# Designing an antibody Fv against ribosome modulation factor

The target is Pseudomonas ribosome modulation factor: MAVDLPIPAPSGFDCWNRSLQGAFKKGVLAFLDGKPVSDCPYRDKRKDDGRLSWSRSYITAWHSGYQHCQRQQEAASE

The starting Fv, numbered sequentially along each chain: VH: DVQLQESGPSLVKPSQTLSLTCSVTGDPDRYERWSWIRKFPGNRLEYMGYVDSSGYASYNPSLKSRISITRDTSKNQYYLDLNSVTTEDTATYYCANFGGSYWGQGTLVTVSA VL: DIVLTQSPATLSVTPGNSVSLSCRASQSIYAFLHWYQQKSHESPRLLIKAGNILQSGIPSRFSGSGSGTDFTLSINSVETEDFGMYFCQQILGSLFTFGGGTKLEIK

In silico complex, binder last:
Amino acid sequence: MAVDLPIPAPSGFDCWNRSLQGAFKKGVLAFLDGKPVSDCPYRDKRKDDGRLSWSRSYITAWHSGYQHCQRQQEAASE
Amino acid sequence: DVQLQESGPSLVKPSQTLSLTCSVTGDPDRYERWSWIRKFPGNRLEYMGYVDSSGYASYNPSLKSRISITRDTSKNQYYLDLNSVTTEDTATYYCANFGGSYWGQGTLVTVSA
Amino acid sequence: DIVLTQSPATLSVTPGNSVSLSCRASQSIYAFLHWYQQKSHESPRLLIKAGNILQSGIPSRFSGSGSGTDFTLSINSVETEDFGMYFCQQILGSLFTFGGGTKLEIK
């Protein structure tokens, strides 16, 4: 089951990893709280061999949620 | 966490400008958007607007011609100016963070001749 | 403009009974809706964020449901400290309209 969002989900959201859906939702909620983008709880970690870890995907999902909610709210205000 | 406190006059004459200050203490860097809300006699709430960390402000269109919300980042203070008040502006004025998790105690402002 | 209609305006209840408070939006607001409690001489207190997210420190007897246009705040087994005003607020767009409120009072 997809994570419930207070906004329309982006295309393909139902197919995302549940943890990425959760990260996206946290970004949405951070925007609604009036928090800055620096509130993102996810940190960029590199694996011992220099490969990017899943943390970058969570960071991207969080910021996408934050920005998506902001755009939705701004469109309705205009 | 954050604490908010409103301050300013409790009595304002019609046609004057109502000016209030919201002082934010605790950990104000956790939030970047700060709101003003008022409660009229009879338990009706009205959202007035907010200001963000860049100084951008968004206002309730019904107030847009006479409202200004500004900030002084160095003091963690946020200001409400409402021009040309009438007795219909009598209300309890609150400041809050944008998300509504933290509110000041409120200050009653009476507009009377 | 988005109008929020809260019903009933007044709800009388004996402590221990459960109640539901309604908030209806004039157009879809998805789940951009908050619920607040305000007791006499106090500031509003956020109960529910974004339709159904219970805030830290709020008793679990409070819950929110609904999306789109029809929203419900439920209180299971009302306690004496729950009496007061309840407001919904839409947060879609710049108006951030509040409903007219429901007064929850002792029967």

All structures and binding outcomes here are computed predictions, not experimental findings.

Trial 1. With heavy-chain Y to K at position 31 and R to L at 33, the predicted hold on the target loosens sharply. In this CDR-H1 loop, Y31 lay against target D33 and K35, while R33 touched target F31 and G34, hydrogen-bonding to the F31 backbone. Leucine cannot supply that side-chain bond, and lysine may repel K35. No reliable pose emerges, so the starting design remains the current lead.

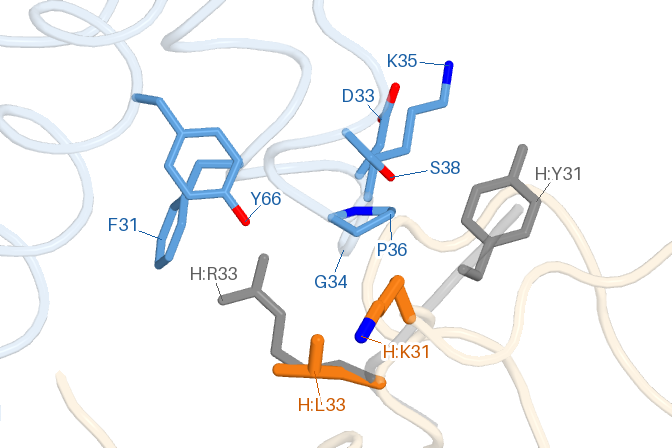
Heavy-chain Y31K and R33L overlaid on the earlier pose near target F31, D33 and K35, with old side chains gray, new ones orange and target residues blue. Throughout, dashed lines are the polar contacts of just the one model drawn; only those that persist from model to model count as bonds in the text.

Trial 2. Given heavy-chain D to N at position 29 and Y to D at 31, the complex is expected to form about as readily. Position 29 only grazed target P36. D31 trades ring packing for a salt bridge to target K35, plausibly an even exchange. Neither mutation is kept.

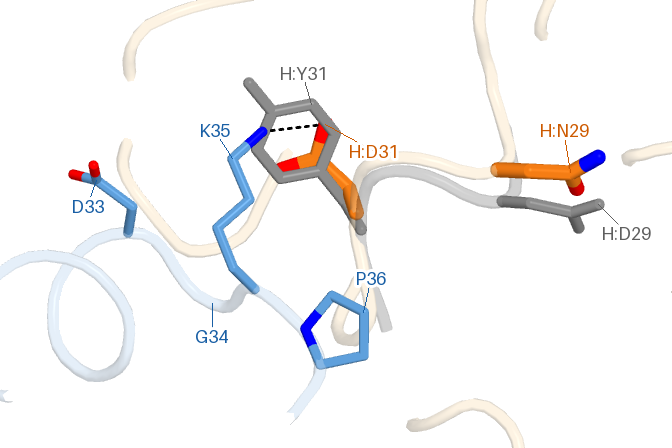
Heavy-chain D29N and Y31D near target K35 and P36.

Trial 3. Light-chain A to V at position 31, L to E at 92 and S to T at 94 are a large predicted loss for binding. The original residues met target P6, A76 and S77, respectively. Valine may crowd P6, and glutamate suits the nonpolar A76 poorly, but without a dependable pose neither explanation can be checked.

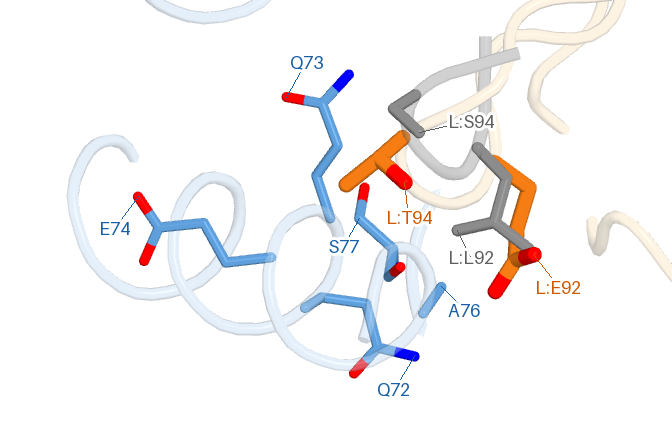
Light-chain L92E and S94T overlaid on the earlier pose near target A76 and S77.

Trial 4. Heavy-chain E to A at position 32 and R to A at 33 are annotated as strongly affinity-reducing in the model. E32 rested on target P36 and made a backbone hydrogen bond to G34. Alanines keep the backbone groups but remove most side-chain reach, and the binder finds no convincing placement.

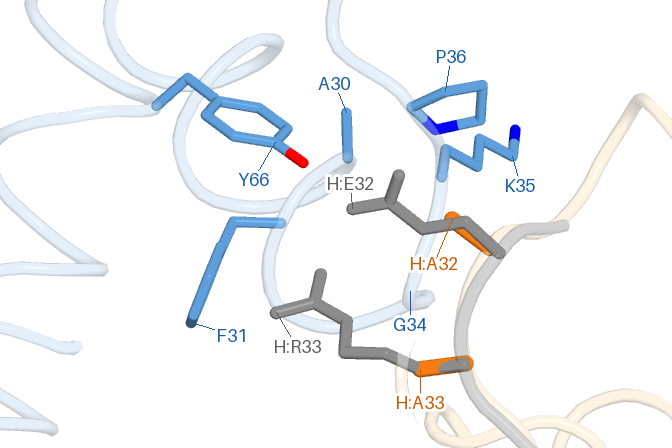
Heavy-chain E32A and R33A near target F31, G34 and P36.

Trial 5. The binder receives heavy-chain F to Y at position 98, plus light-chain A to G at 31 and S to R at 94. Enhanced binding is predicted. In CDR-H3, Y98 gives up packing on target L32, stays against G34 and gains a hydrogen bond to Q73, a good use for its hydroxyl. Light-chain G31 and R94 preserve backbone bonds to target P6 and S77, and heavy-chain E32 now bonds to target Y66. Credit cannot be divided, and all three mutations enter the current lead.

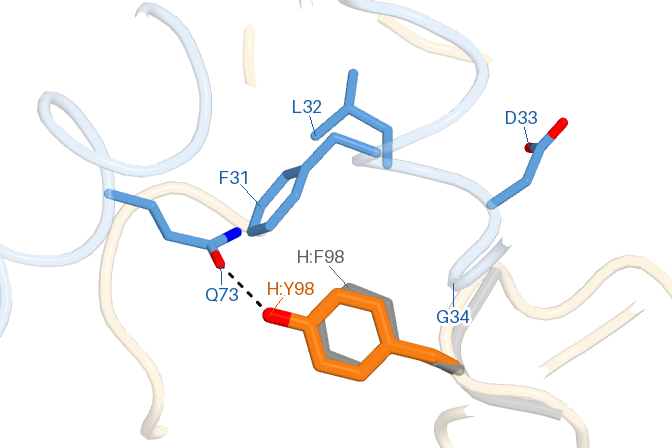
Heavy-chain F98Y near target L32, G34 and Q73.

Trial 6. The model says heavy-chain Y to G at position 31 and E to Y at 32, with light-chain L to H at 95, weaken the interface. Glycine forfeits the packing on target D33 and K35. Y32 reaches K35 but lacks the glutamate's bonds to target G34 and Y66, so the loop may be less well seated. Light-chain position 95 has no consistent contact either way.

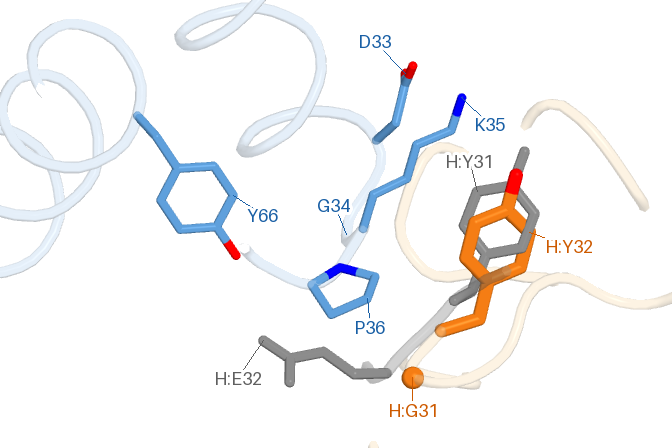
Heavy-chain Y31G and E32Y near target G34, K35 and Y66.

Trial 7. With heavy-chain R to S at position 33, light-chain I to Q at 53 and light-chain R to V at 94, the modelled hold loosens greatly. Serine is probably too short to reach target F31, and glutamine replaces a hydrophobic partner for target L29. R94 bonded to target S77 through backbone, so valine's effect is unclear. The resulting pose is unreliable.

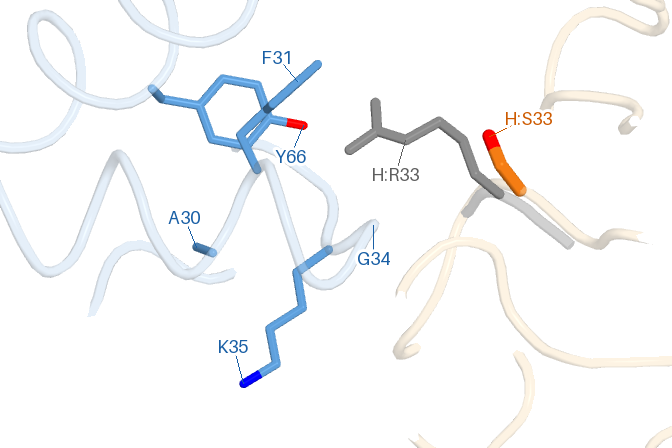
Heavy-chain R33S near target F31 and G34.

Trial 8. After heavy-chain Y to A at position 31, light-chain K to N at 49 and light-chain A to W at 50, the complex is predicted to form far less readily. Neutral asparagine cannot reproduce the salt bridge from framework K49 to target D33. Tryptophan may not fit where A50 met target P6, and the Y31 ring is gone too. No trustworthy pose distinguishes these causes.

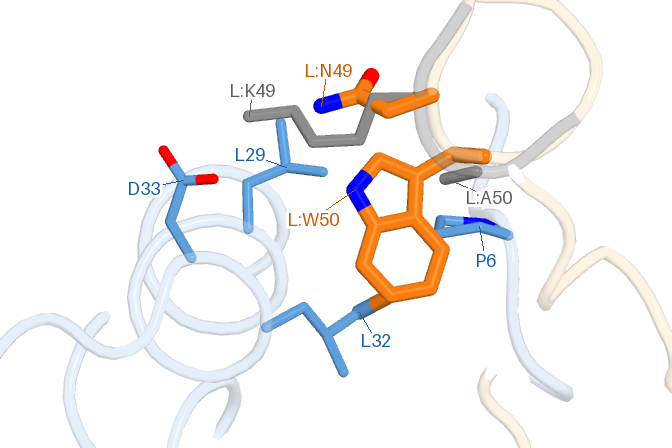
Light-chain K49N and A50W near target P6 and D33.

Trial 9. Heavy-chain E to Y at position 32 and Y to F at 98 are a computed loss for binding. Y32 keeps the target G34 backbone bond and packs on K35 and P36, but drops the Y66 bond. F98 still touches target G34 yet cannot bond to Q73. Either missing polar link could matter.

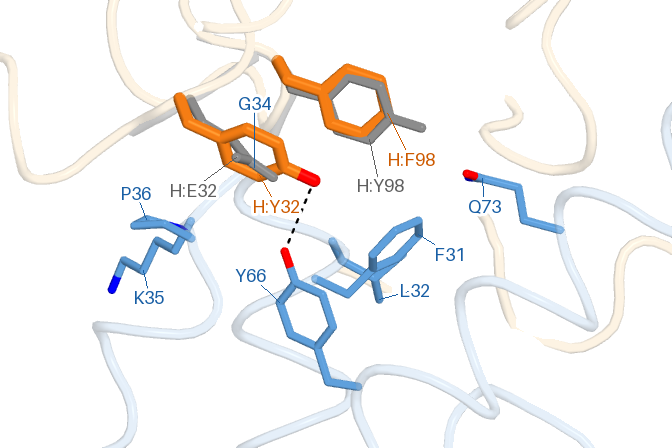
Heavy-chain E32Y and Y98F near target G34, Y66 and Q73.

Trial 10. Heavy-chain Y to N at position 98 with light-chain Y to H at 30 earns a prediction of much lower affinity. H30 still packs on target P8, whereas N98 loses steady contact altogether. Polarity alone seems insufficient at 98, where tyrosine both covers target G34 and reaches Q73.

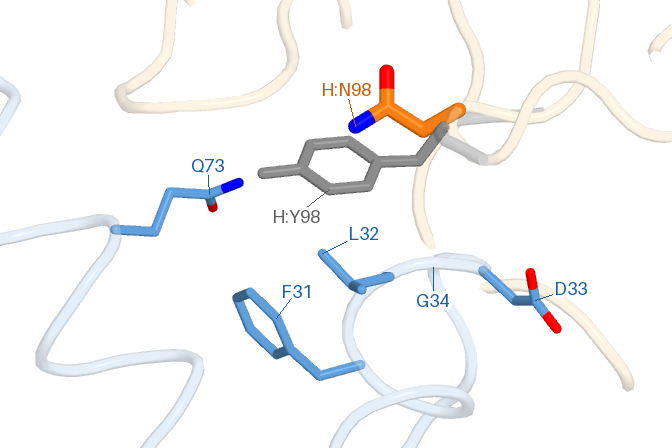
Heavy-chain Y98N near target G34 and Q73.

Trial 11. The binder takes heavy-chain Y to K at position 31 and Y to E at 98. Severe impairment is predicted, with no settled pose. Two packing rings disappear, and the new charges could face like charges: lysine near target K35, glutamate near target D33.

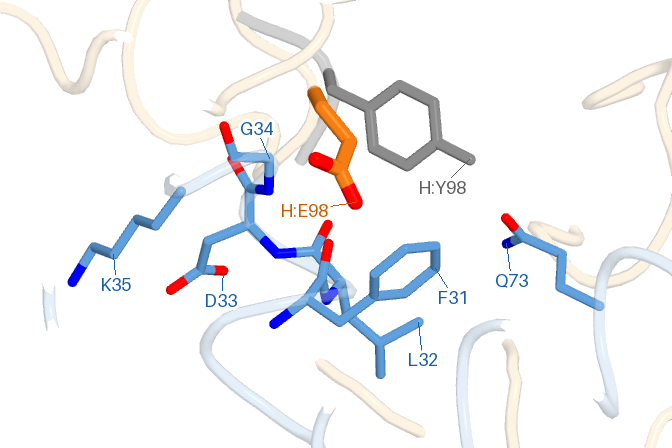
Heavy-chain Y98E overlaid on the earlier pose near target D33, G34 and Q73.

Trial 12. In the model, heavy-chain R to L at position 33 and N to L at 97, with light-chain I to L at 53, greatly weaken the interface. R33 and N97 hydrogen-bonded to the backbone of target F31 and D33, which leucine side chains cannot do. The swap beside target L29 is chemically milder, but no credible pose is available to judge it.

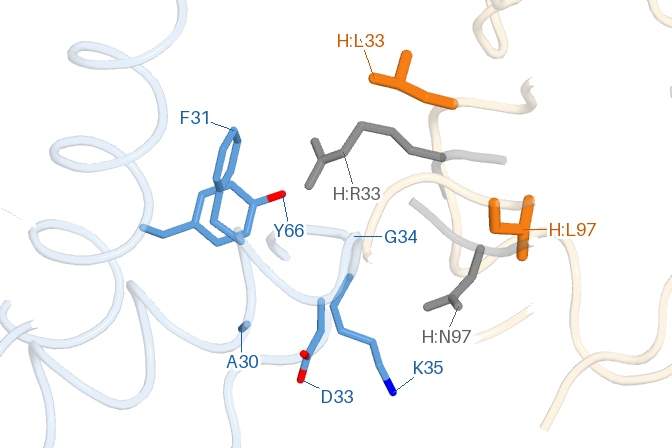
Heavy-chain R33L and N97L near target F31 and D33.

Trial 13. With heavy-chain E to Y at position 32 and light-chain G to S at 93, the predicted hold tightens. Y32 retains the target G34 bond and P36 packing, while S93 only brushes target A76 and S77. The bonds from heavy-chain 32 and 33 to target Y66 and F31 vanish, so contacts do not explain the gain. Y32 also appeared in trials 6 and 9, so its effect seems to depend on the accompanying mutations. Both changes join the current lead.

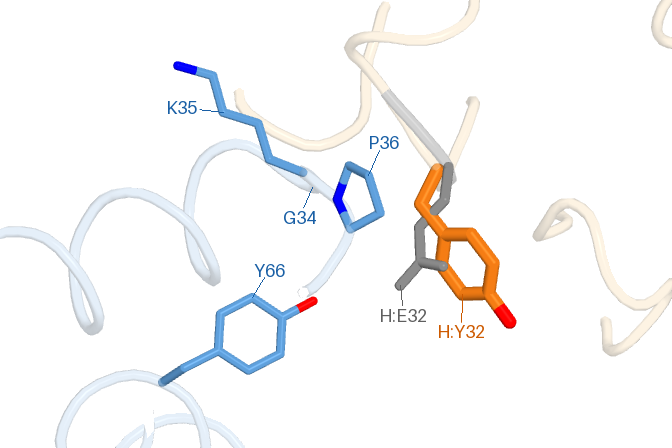
Heavy-chain E32Y near target G34, P36 and Y66.

Trial 14. Given light-chain F to Y at position 32, A to S at 50 and R to P at 94, the complex is expected to form much less readily. Y32 adds a hydrogen bond to target Q72, and S50 still meets P6. Proline has no backbone NH, and the bond to target S77 disappears. That loss, or added polarity near target I7 and P6, may outweigh the new bond.

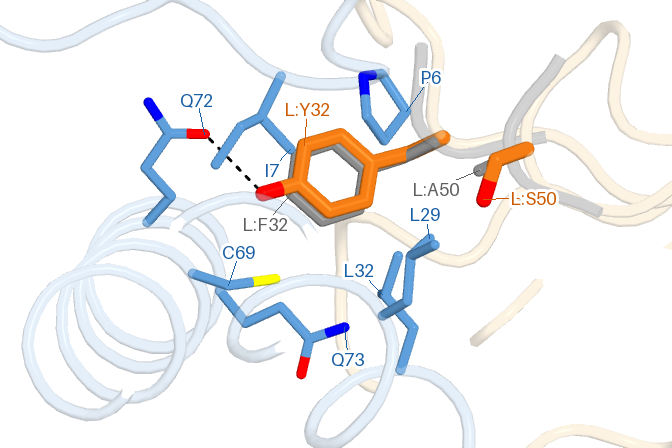
Light-chain F32Y and A50S near target P6, I7 and Q72.

Trial 15. Heavy-chain R to F at position 33, with light-chain I to Y at 53 and S to P at 93, is a major predicted loss for binding. Rigid rings may fit poorly where R33 met target F31 and I53 met target L29, and proline could distort CDR-L3. The binder's placement becomes uncertain.

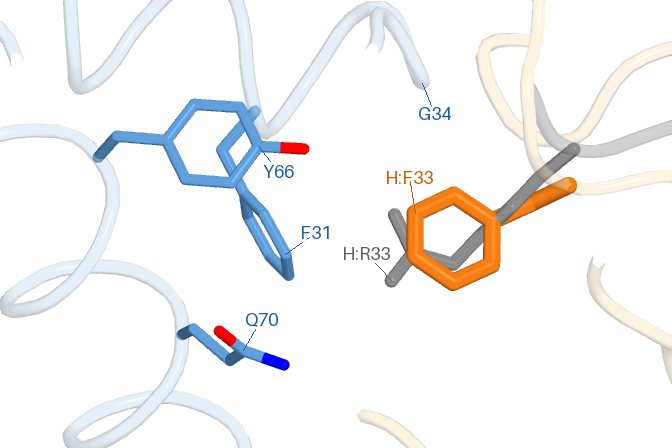
Heavy-chain R33F near target F31 and G34.

Trial 16. Light-chain F to L at position 32 and I to V at 91 are classed as affinity-enhancing by the model. The leucine keeps target I7 and L32, exchanging C69 and Q72 for P6. V91 loses its predecessor's backbone bond to target Q73, but light-chain S93 and R94 now pack on target A76 and Q73. Smaller hydrophobic side chains may let CDR-L3 settle better. The pair is carried into the current lead.

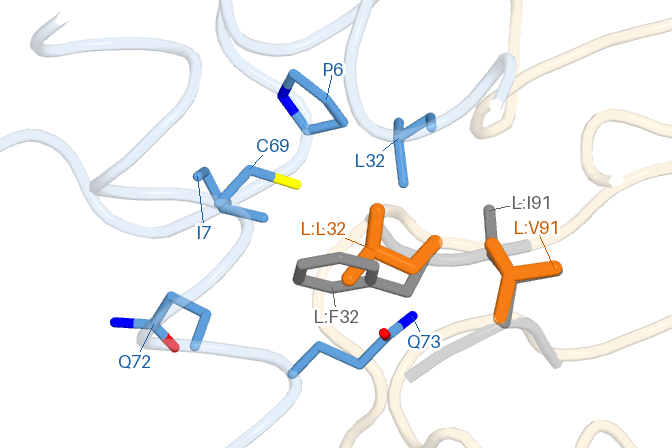
Light-chain F32L and I91V near target P6, I7, L32 and Q73.

Trial 17. The binder acquires heavy-chain R to G at position 33 and light-chain Y to R at 30. Impaired binding is predicted. The new arginine keeps target P8 and bonds to Q72. Glycine, however, abandons target F31 and the G34 backbone bond, and heavy-chain G99 loses its bond to target D33. These losses apparently outweigh the gains.

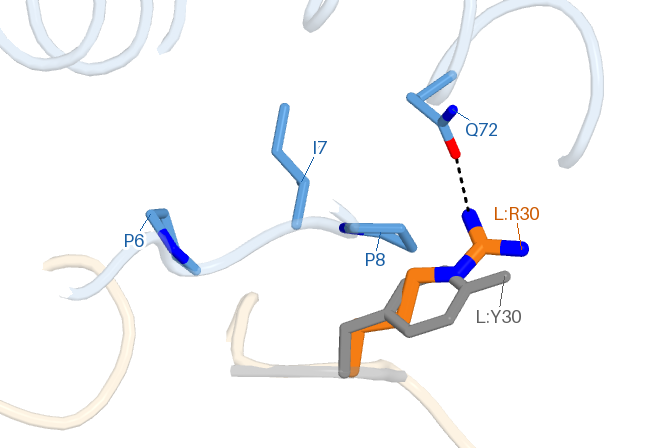
Light-chain Y30R near target P8 and Q72.

Trial 18. The model says heavy-chain R to K at position 30 and Y to F at 31, with light-chain F to R at 96, leave the interface about as strong. K30 only skims target K35, possibly easing repulsion, and F31 packs on target D33 and K35. R96 bonds to the target L32 backbone, but heavy-chain R33 leaves target F31. The trades seem to cancel, and none is kept.

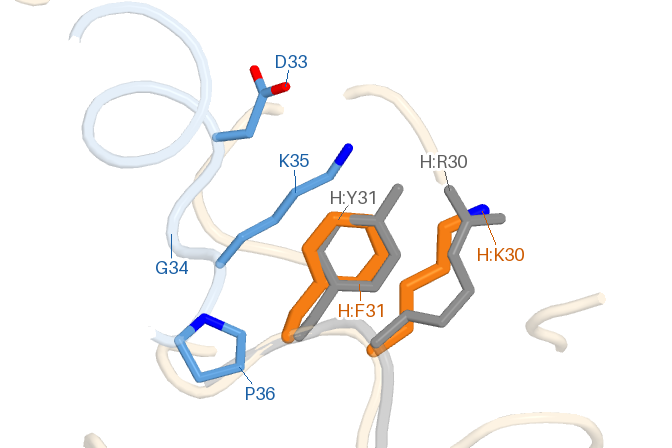
Heavy-chain R30K and Y31F near target D33, K35 and P36.

The best design comes from trial 16 and is predicted to bind far better than the start. It carries heavy-chain Y32 and Y98 and light-chain G31, L32, V91, S93 and R94: VH: DVQLQESGPSLVKPSQTLSLTCSVTGDPDRYYRWSWIRKFPGNRLEYMGYVDSSGYASYNPSLKSRISITRDTSKNQYYLDLNSVTTEDTATYYCANYGGSYWGQGTLVTVSA VL: DIVLTQSPATLSVTPGNSVSLSCRASQSIYGLLHWYQQKSHESPRLLIKAGNILQSGIPSRFSGSGSGTDFTLSINSVETEDFGMYFCQQVLSRLFTFGGGTKLEIK

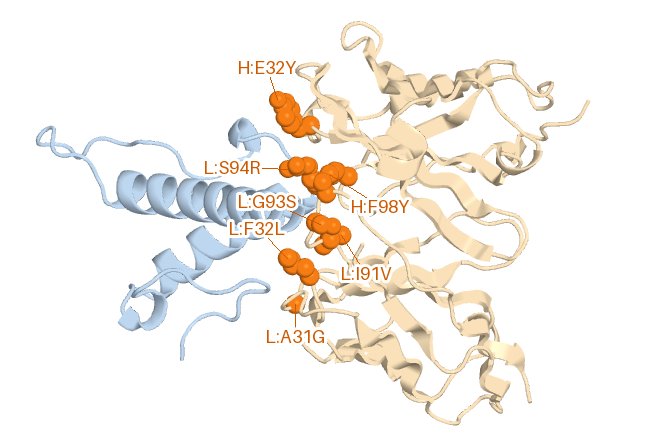
The final complex, with the target pale blue, the binder pale orange and mutated side chains as orange spheres.

The predictions favor backbone hydrogen bonds to target D33, G34, P6 and S77, from heavy-chain 99 and 32–33 and light-chain 31 and 94. On the heavy chain, they favor arginine at 33 against target F31, tyrosine at 98 reaching target Q73, and an aromatic or aspartate at 31 beside target K35. On the light chain, they favor lysine at 49 for target D33, small residues at 31 and 50 beside target P6, and aliphatic ones at 32, 53 and 92 for target I7, L29 and A76.

They disfavor replacing heavy-chain R33 or Y98, lysine or tiny residues at heavy-chain 31, and proline at light-chain 93 or 94. Because every trial combines mutations, each of these preferences remains an inference.